# Reading mutations at a minibinder interface

The target is nucleoside 2-deoxyribosyltransferase from the Parcubacteria group: MKKKKIFLICPVRGVKPEITEKIKKYAEKLEKRGYQVHLPIRDTKQDDPSGGINICDTNLEKIFEADEIQVWYQKESKGIHFDLGAAYMLIRILGYKKRVVFVNKDEFAQEIAEKNGKAFFQVLNFLDENS

The starting design is a helical, 75-residue minibinder: LSPELLEEARAFAATPPDLFDIVRKVMSLVEEHGLTNEQMVQLAMEIAKAAGSDADDLKRRTEKKLAERRAARAQ

Modelled complex:
Amino acid sequence: MKKKKIFLICPVRGVKPEITEKIKKYAEKLEKRGYQVHLPIRDTKQDDPSGGINICDTNLEKIFEADEIQVWYQKESKGIHFDLGAAYMLIRILGYKKRVVFVNKDEFAQEIAEKNGKAFFQVLNFLDENS
Amino acid sequence: LSPELLEEARAFAATPPDLFDIVRKVMSLVEEHGLTNEQMVQLAMEIAKAAGSDADDLKRRTEKKLAERRAARAQ
Repeated sequence: MKKKKIFLICPVRGVKPEITEKIKKYAEKLEKRGYQVHLPIRDTKQDDPSGGINICDTNLEKIFEADEIQVWYQKESKGIHFDLGAAYMLIRILGYKKRVVFVNKDEFAQEIAEKNGKAFFQVLNFLDENS
Repeated sequence: LSPELLEEARAFAATPPDLFDIVRKVMSLVEEHGLTNEQMVQLAMEIAKAAGSDADDLKRRTEKKLAERRAARAQ
């Protein structure tokens, strides 16, 4: 029986070590439950001579393969916003069925409530409604 | 987003791209123009909407690229 695949959108660069460890422990908890988890900070090669192209291509491929997308949101991270945009395109534009789960929604729910009409919050609202 | 950037996005969408092409183009423009996270998402949305006016065709192109990538990885 094939394991359910999860791609965990998470911050990679400039993350405090305490937060990195929490994310890793969360991913390990999912793996103990029988999920196959792709965690970019652990599993995507970060040393990228192409200037980030290989990282983006790898992440997009893993998002494409995933049955479920989970999000550890951090508003300072450019990388997670890029990955959220990719997930949006797959689900909204291409019509793929992928479940979306926000791991730390309480930490950014206030920002969503305050920000009307901006394209980014439209993406977050769409993904939240499909979770 | 400036009118010039939106015109570039529309021209790119007409080539036509697959999803990997779109992601790469967005990254390139973000770096070139120093876009904010909000601008990056808006740009991606505009390109994808224009390129996905025929969503089945965009999906077909994207799945072809994915298959090519998997074949290259197996070598």

The site is mostly helical. It combines a nonpolar surface, including target L60, F64, F82, M89, I93 and L94, with an acidic stretch formed by target D57, E61 and E65. All structures and binding effects here are computed, not measured.

Each mutant is compared with its parent, the best design so far. Residues belong to the binder unless labelled as the target's.

## L to M at position 19, F to K at position 20

L19 rests against target L60, M89 and L90, and F20 against target D57, L60 and E61. How do methionine and lysine compare?

Prediction: The pair is computed to be strongly unfavorable. No reliable binding pose emerges, so lost nonpolar packing is only a possible cause.

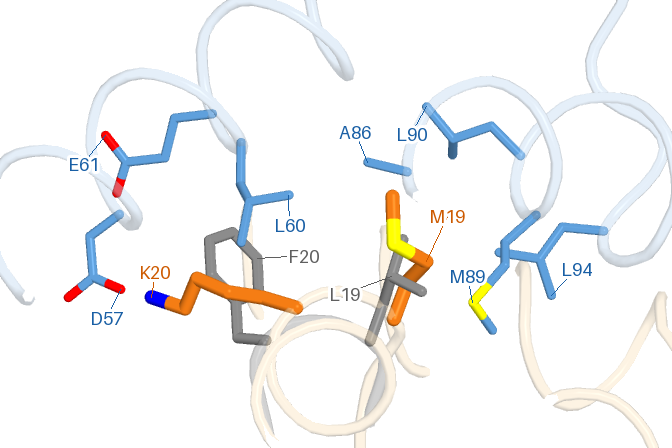
L to M at position 19 and F to K at position 20 (old side chains gray, new orange) near target residues (blue) including D57, L60, E61 and M89. In every panel, a dashed line is a polar contact in that particular model; the text goes by what most predictions agree on, which may be fewer bonds.

## L to Y at position 35, R to N at position 73

The L35 backbone hydrogen-bonds to target K78, and R73 forms a salt bridge with target E61. What follows from replacing both?

Prediction: The effect is computed to be neutral. Y35 keeps the backbone bond, while N73 only grazes target E61. That salt bridge may be dispensable, or offset by new contacts with target F64 and F120.

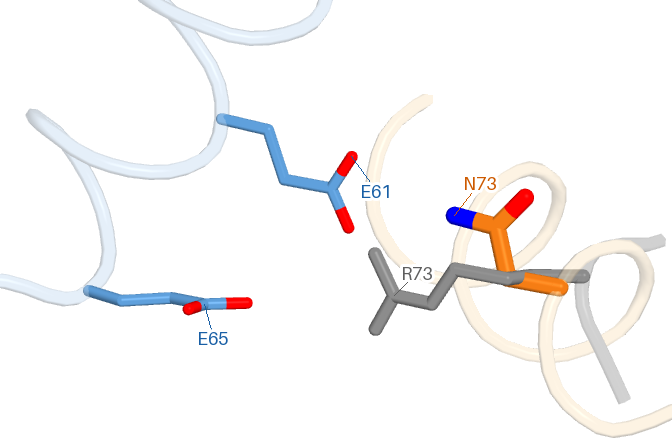
R to N at position 73, with target E61 and E65.

## I to F at position 22, V to L at position 30

I22 brushes target M89, and V30 just reaches target K78. What do larger side chains do?

Prediction: Together they are computed to be unfavorable. The binder cannot be placed with confidence, so contacts offer no explanation.

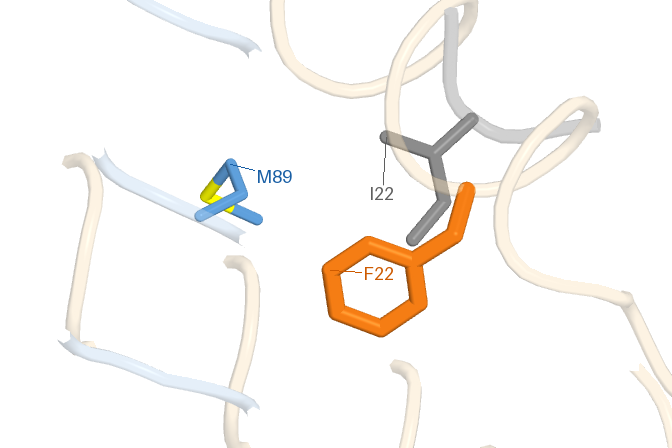
I to F at position 22, beside target M89.

## L to I at position 19, F to V at position 20

L19 and F20 both contact target L60, among other residues. How does another nonpolar pair fare?

Prediction: This mutant is computed to be unfavorable, and its pose is uncertain. Both replacements branch near the backbone, which may suit the helix and its packing poorly.

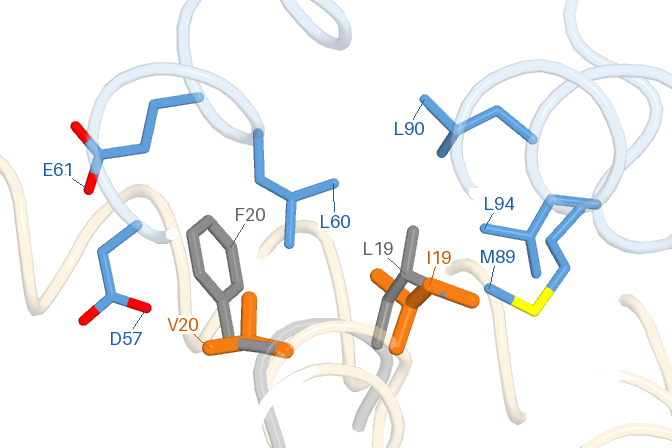
L to I at position 19 and F to V at position 20, near target D57, L60, E61 and M89.

## A to R at position 55

A55 has only glancing contact with target I93 and L94. What does a long arginine change?

Prediction: The mutation is computed to be neutral and is not kept. R55 lies against both residues and hydrogen-bonds to the backbone of target I93, so added contacts need not improve predicted binding.

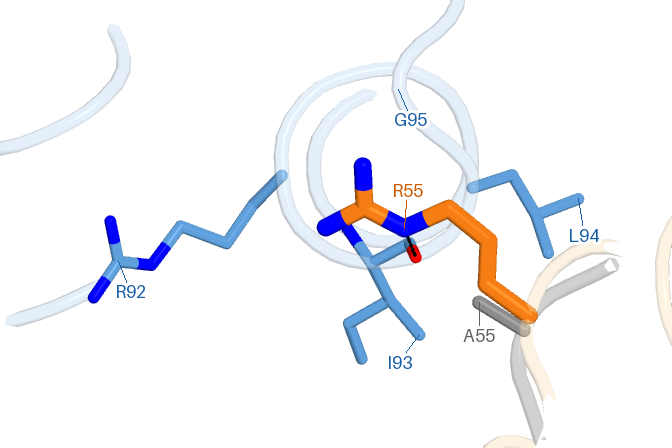
A to R at position 55, with target R92, I93, L94 and G95.

## F to E at position 20

F20 covers target D57, L60 and E61. How does glutamate do there?

Prediction: Glutamate is computed to be strongly unfavorable, with no dependable pose. It probably sacrifices the ring's packing while bringing negative charge beside two acids.

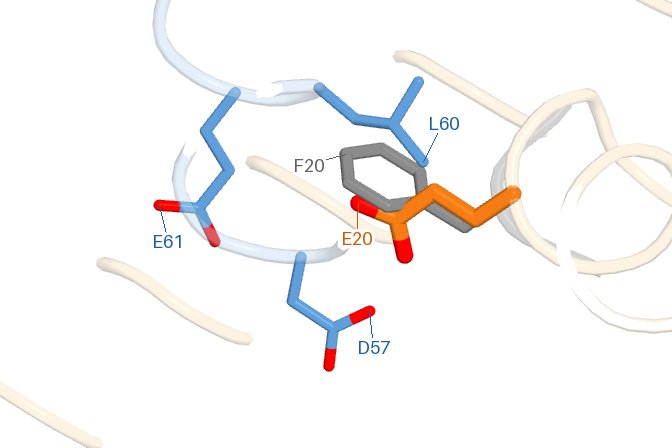
F to E at position 20, with target D57, L60 and E61.

## F to Q at position 20, N to Q at position 37

F20 meets target D57, L60 and E61, while N37 touches target H81. What happens with glutamine at both?

Prediction: The result is computed to be highly unfavorable, and the pose is unresolved. Losing F20 is a plausible cause, though position 37 may contribute.

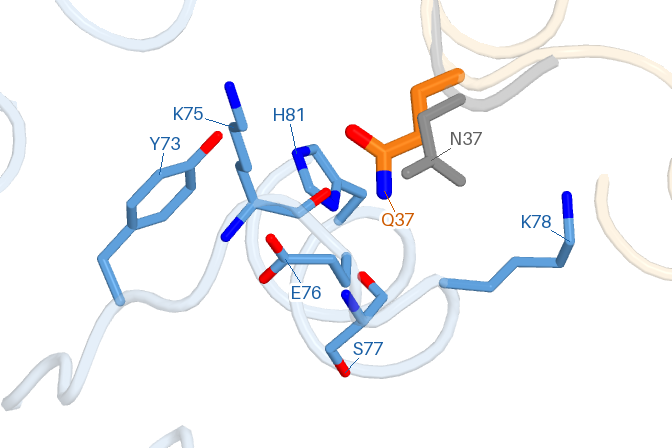
N to Q at position 37, overlaid on the parent's pose near target S77, K78 and H81.

## K to W at position 49, K to M at position 59

K49 skims target I93, and K59 leans on target Y96. How do nonpolar replacements perform?

Prediction: They are computed to be unfavorable. Without a trustworthy pose, the cause stays unclear.

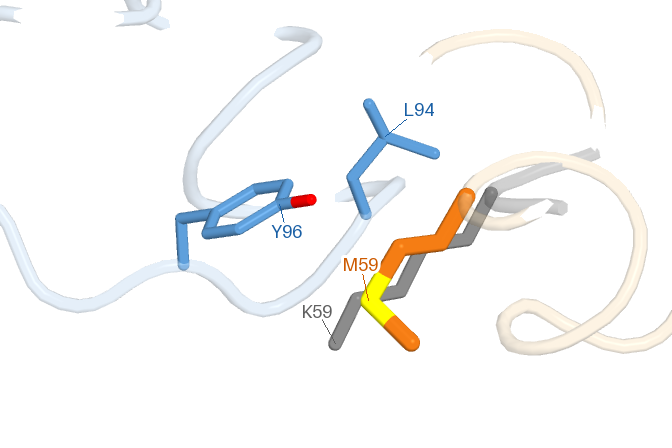
K to M at position 59, with target L94 and Y96.

## A to T at position 48

A48 sits against target M89. What does the slightly larger threonine do?

Prediction: This exchange is computed to be neutral. T48 contacts target I93 instead, apparently an even trade, and L35 loses its bond to target K78.

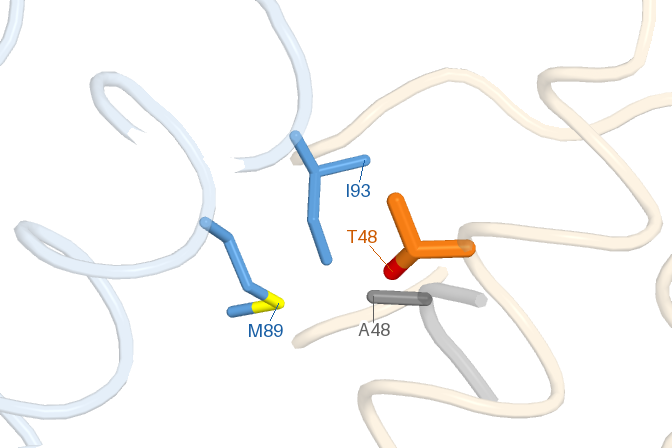
A to T at position 48, with target M89 and I93.

## V to Q at position 23

V23, in helix 2, contacts target L60 and F82. How does a polar amide fare between them?

Prediction: Glutamine is computed to be strongly favorable, and this mutant becomes the parent. Q23 hydrogen-bonds to the backbone of target F82 and fits against target F82, A86 and M89. It likely reaches farther than valine and finds a polar partner in nonpolar surroundings.

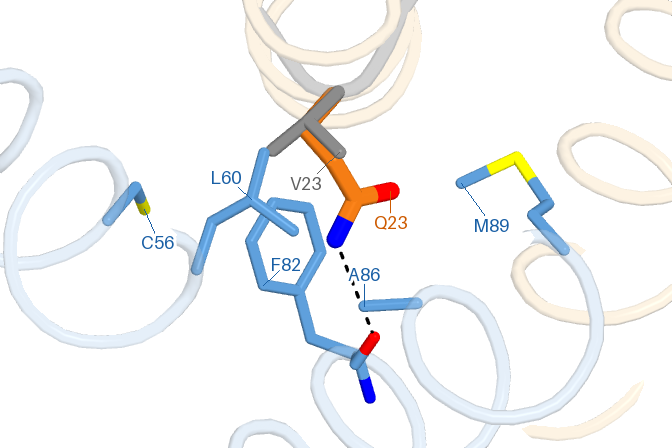
V to Q at position 23, with target C56, L60, F82, A86 and M89.

## L to I at position 19, T to N at position 62

L19 now touches target L60, M89, L90 and L94, and T62 touches target F64. What do these similarly sized replacements bring?

Prediction: The combination is computed to be strongly unfavorable. I19 retains only target L60 and M89, N62 leaves target F64, and Q23 loses its hydrogen bond. Looser packing from either mutation could be responsible.

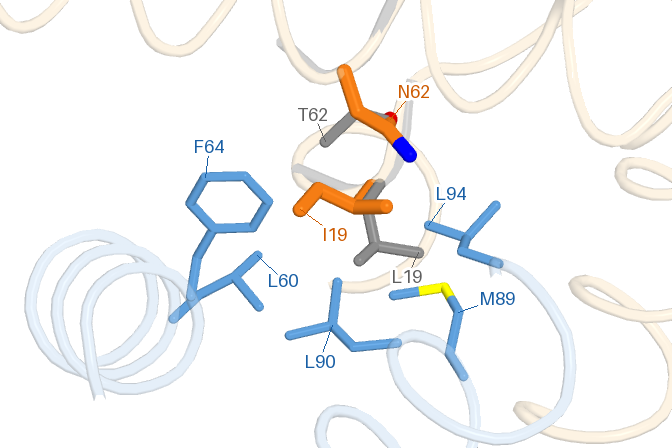
L to I at position 19 and T to N at position 62, with target L60, F64, M89, L90 and L94.

## I to Y at position 22, E to L at position 63

I22 lies against target M89, and E63 hydrogen-bonds to target Y96. How do tyrosine and leucine compare?

Prediction: They are computed to be unfavorable by a wide margin. Y22 still meets target M89, but Q23 no longer does, and L63 contacts target F64. Leucine's inability to replace the hydrogen bond may matter, as may tyrosine's bulk.

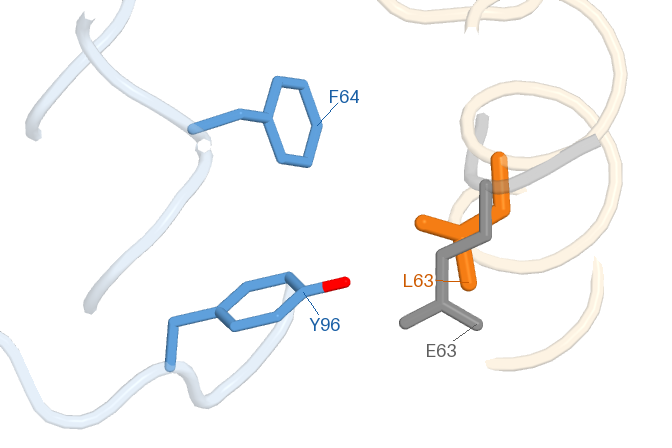
E to L at position 63, with target F64 and Y96.

## I to L at position 22, Q to K at position 23

Both old residues touch target M89, and Q23 bonds to the backbone of target F82. What follows from leucine and lysine?

Prediction: This mutant is computed to be highly unfavorable. L22 keeps its contact, while K23 trades the backbone bond for a salt bridge with target D83, and helix 3 loses contacts. Burying a charge may cost more than the bridge repays.

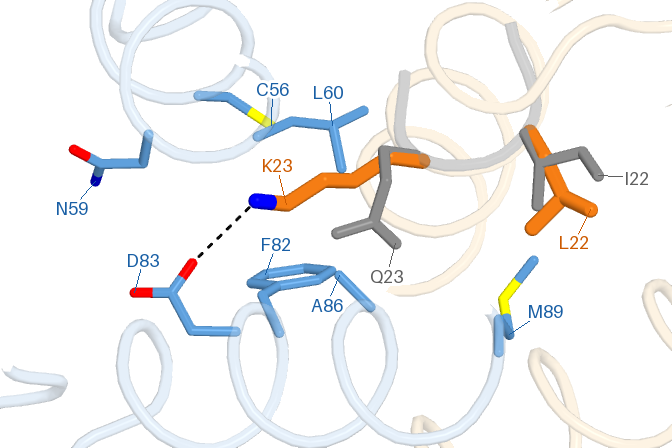
I to L at position 22 and Q to K at position 23, near target C56, L60, F82, D83 and M89.

## A to R at position 55, L to I at position 66

In helix 4, A55 grazes target I93 and L94, and L66 contacts target E61 and F64. What does changing both do?

Prediction: The pair is computed to be favorable and joins the parent. R55 bonds to the backbone of target I93, I66 keeps leucine's partners, and K59 and R70 gain contacts, although Q23 loses its hydrogen bond. Arginine alone is neutral in the starting design, so the gain may depend on I66 or Q23.

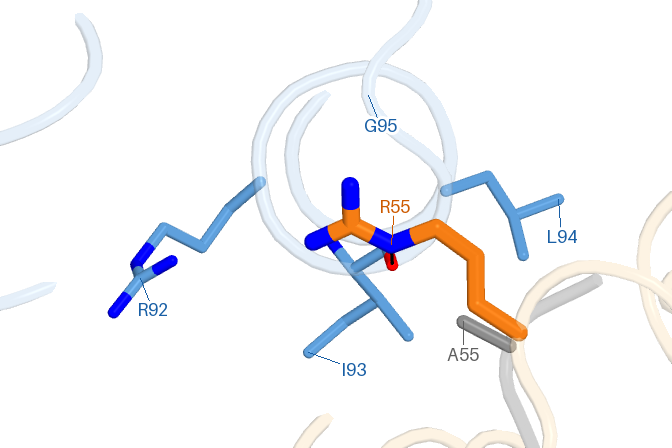
A to R at position 55, with target R92, I93, L94 and G95.

## V to T at position 26, L to Y at position 58

V26 rests on target F82, and L58 on target L94. How do hydroxyl-bearing replacements fare?

Prediction: Their joint effect is computed to be strongly unfavorable. Y58 adds target I93 and Q23 regains its bond, but T26 disengages, and L19 and A48 lose contacts. Threonine may be too polar, or tyrosine may crowd its neighbors.

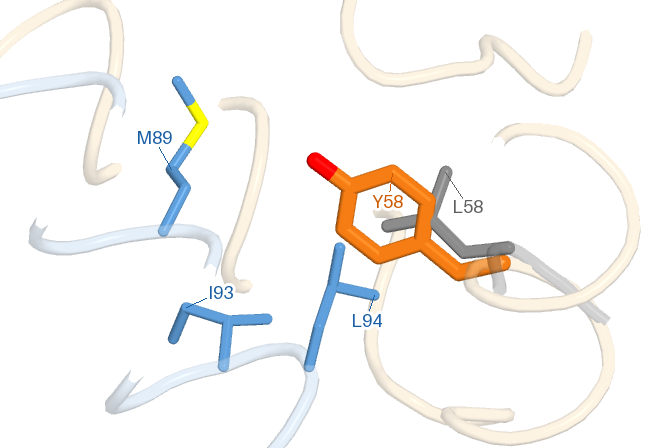
L to Y at position 58, with target M89, I93 and L94.

## Q to V at position 23, R to Y at position 55

Q23 contacts target L60, F82 and M89, while R55 bonds to the backbone of target I93. What if valine returns alongside a tyrosine?

Prediction: The change is computed to be very unfavorable. V23 touches target C56, L60 and F82 but misses target M89, and Y55 meets target I93 without a hydrogen bond. Both losses could contribute.

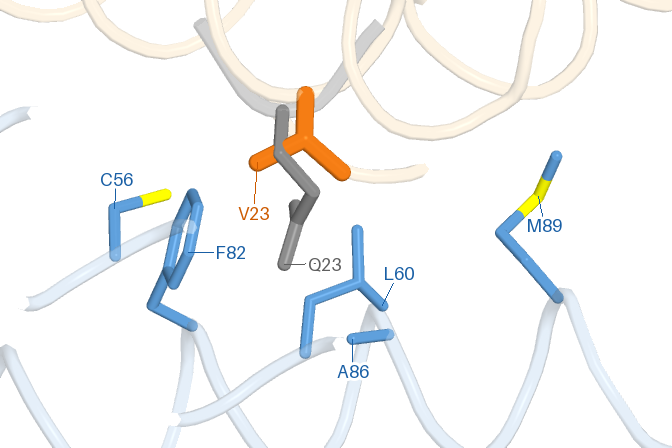
Q to V at position 23, with target C56, L60, F82, A86 and M89.

## M to I at position 45, G to A at position 52

In helix 3, M45 contacts target Y88, and G52 brushes target I93. What do isoleucine and alanine change?

Prediction: These mutations are computed to be favorable together, and both enter the parent. Their contacts are unchanged and explain little, though L19 regains target L60. Alanine may steady the helix.

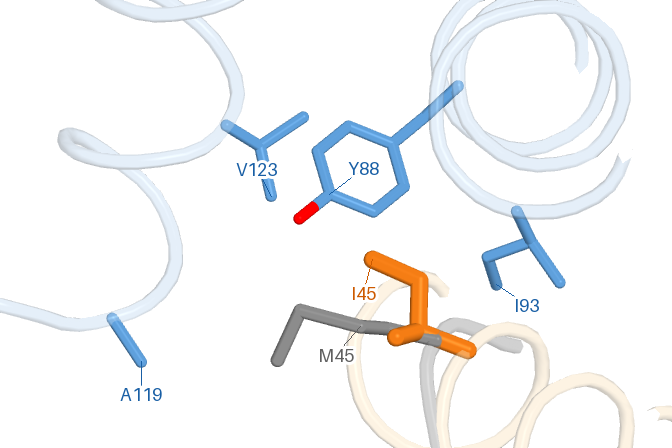
M to I at position 45, with target Y88, I93, A119 and V123.

## A to R at position 14

A14, in helix 1, makes no lasting target contact. What does arginine do here?

Prediction: Arginine is computed to be neutral, probably because it also stays clear of the target.

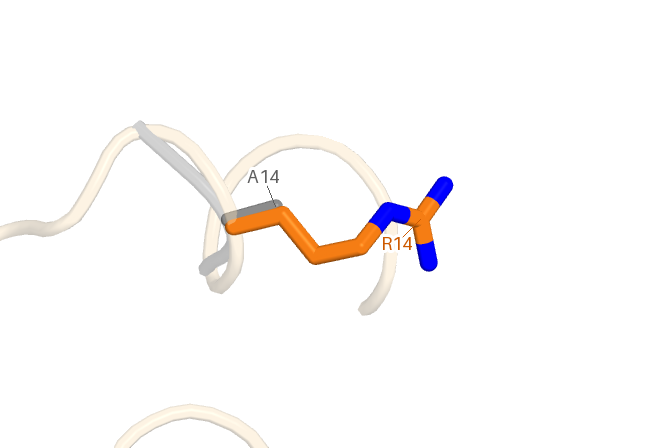
A to R at position 14, with no target residue close enough to draw.

## R to K at position 10, Q to E at position 42

R10 lies off the interface, and Q42 just reaches target A119. How do these close substitutes compare?

Prediction: The outcome is computed to be neutral, so the parent stands. K10 stays unengaged, E42 settles against target A119, and F20 loses target E61, shifts that may cancel.

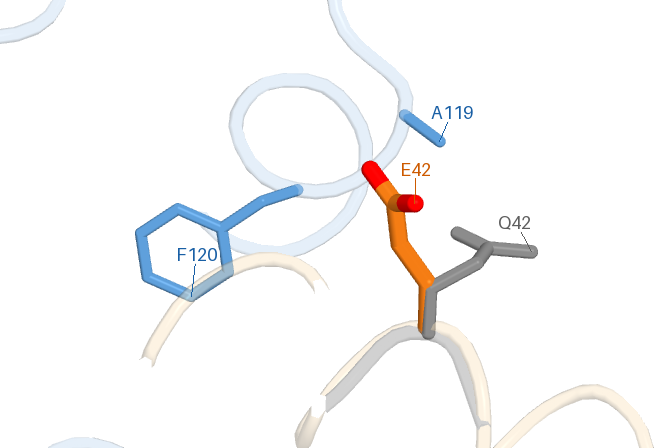
Q to E at position 42, with target A119 and F120.

## What this target wants from a binder

The best design carries Q23, I45, A52, R55 and I66: LSPELLEEARAFAATPPDLFDIQRKVMSLVEEHGLTNEQMVQLAIEIAKAAASDRDDLKRRTEKKIAERRAARAQ

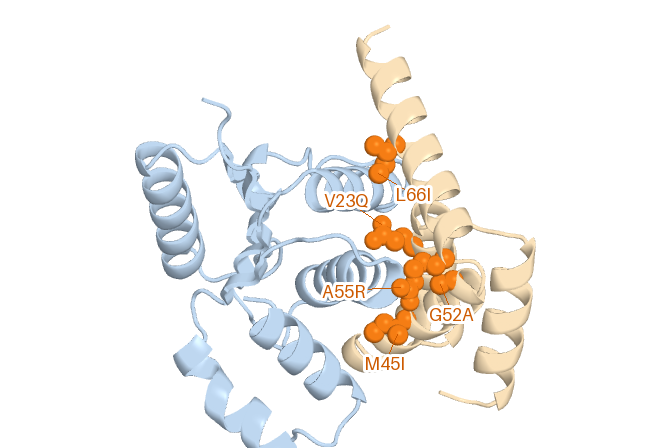
The final complex, with the target pale blue, the binder pale orange and side chains that differ from the start as orange spheres.

Relative to the start, this design is computed to be strongly favorable, and its interface is modelled with confidence.

In helix 2, the predictions favor nonpolar L19, F20, V26 and M27 over the surface around target L60, F82 and M89. Among them belongs Q23, the only mutation favorable on its own. A long, uncharged amide seems to suit this spot, although its hydrogen bond varies between models and finally goes to the backbone of target C56.

In helix 3, they favor nonpolar M40, V41, I45 and A48 along target H81, F82, Y88 and M89. In helix 4, they favor R55 and E63 for hydrogen bonds to target I93 and Y96, L58 and I66 for packing on target L94 and F64, and R69 and R70 facing the acidic stretch. Support for these comes from paired mutations or contacts alone.

The predictions argue against charged or polar replacements for F20. Less certainly, since the evidence comes from pairs, they also discourage replacing L19 or E63, aromatic residues at 22 or 58, lysine at 23 and threonine at 26.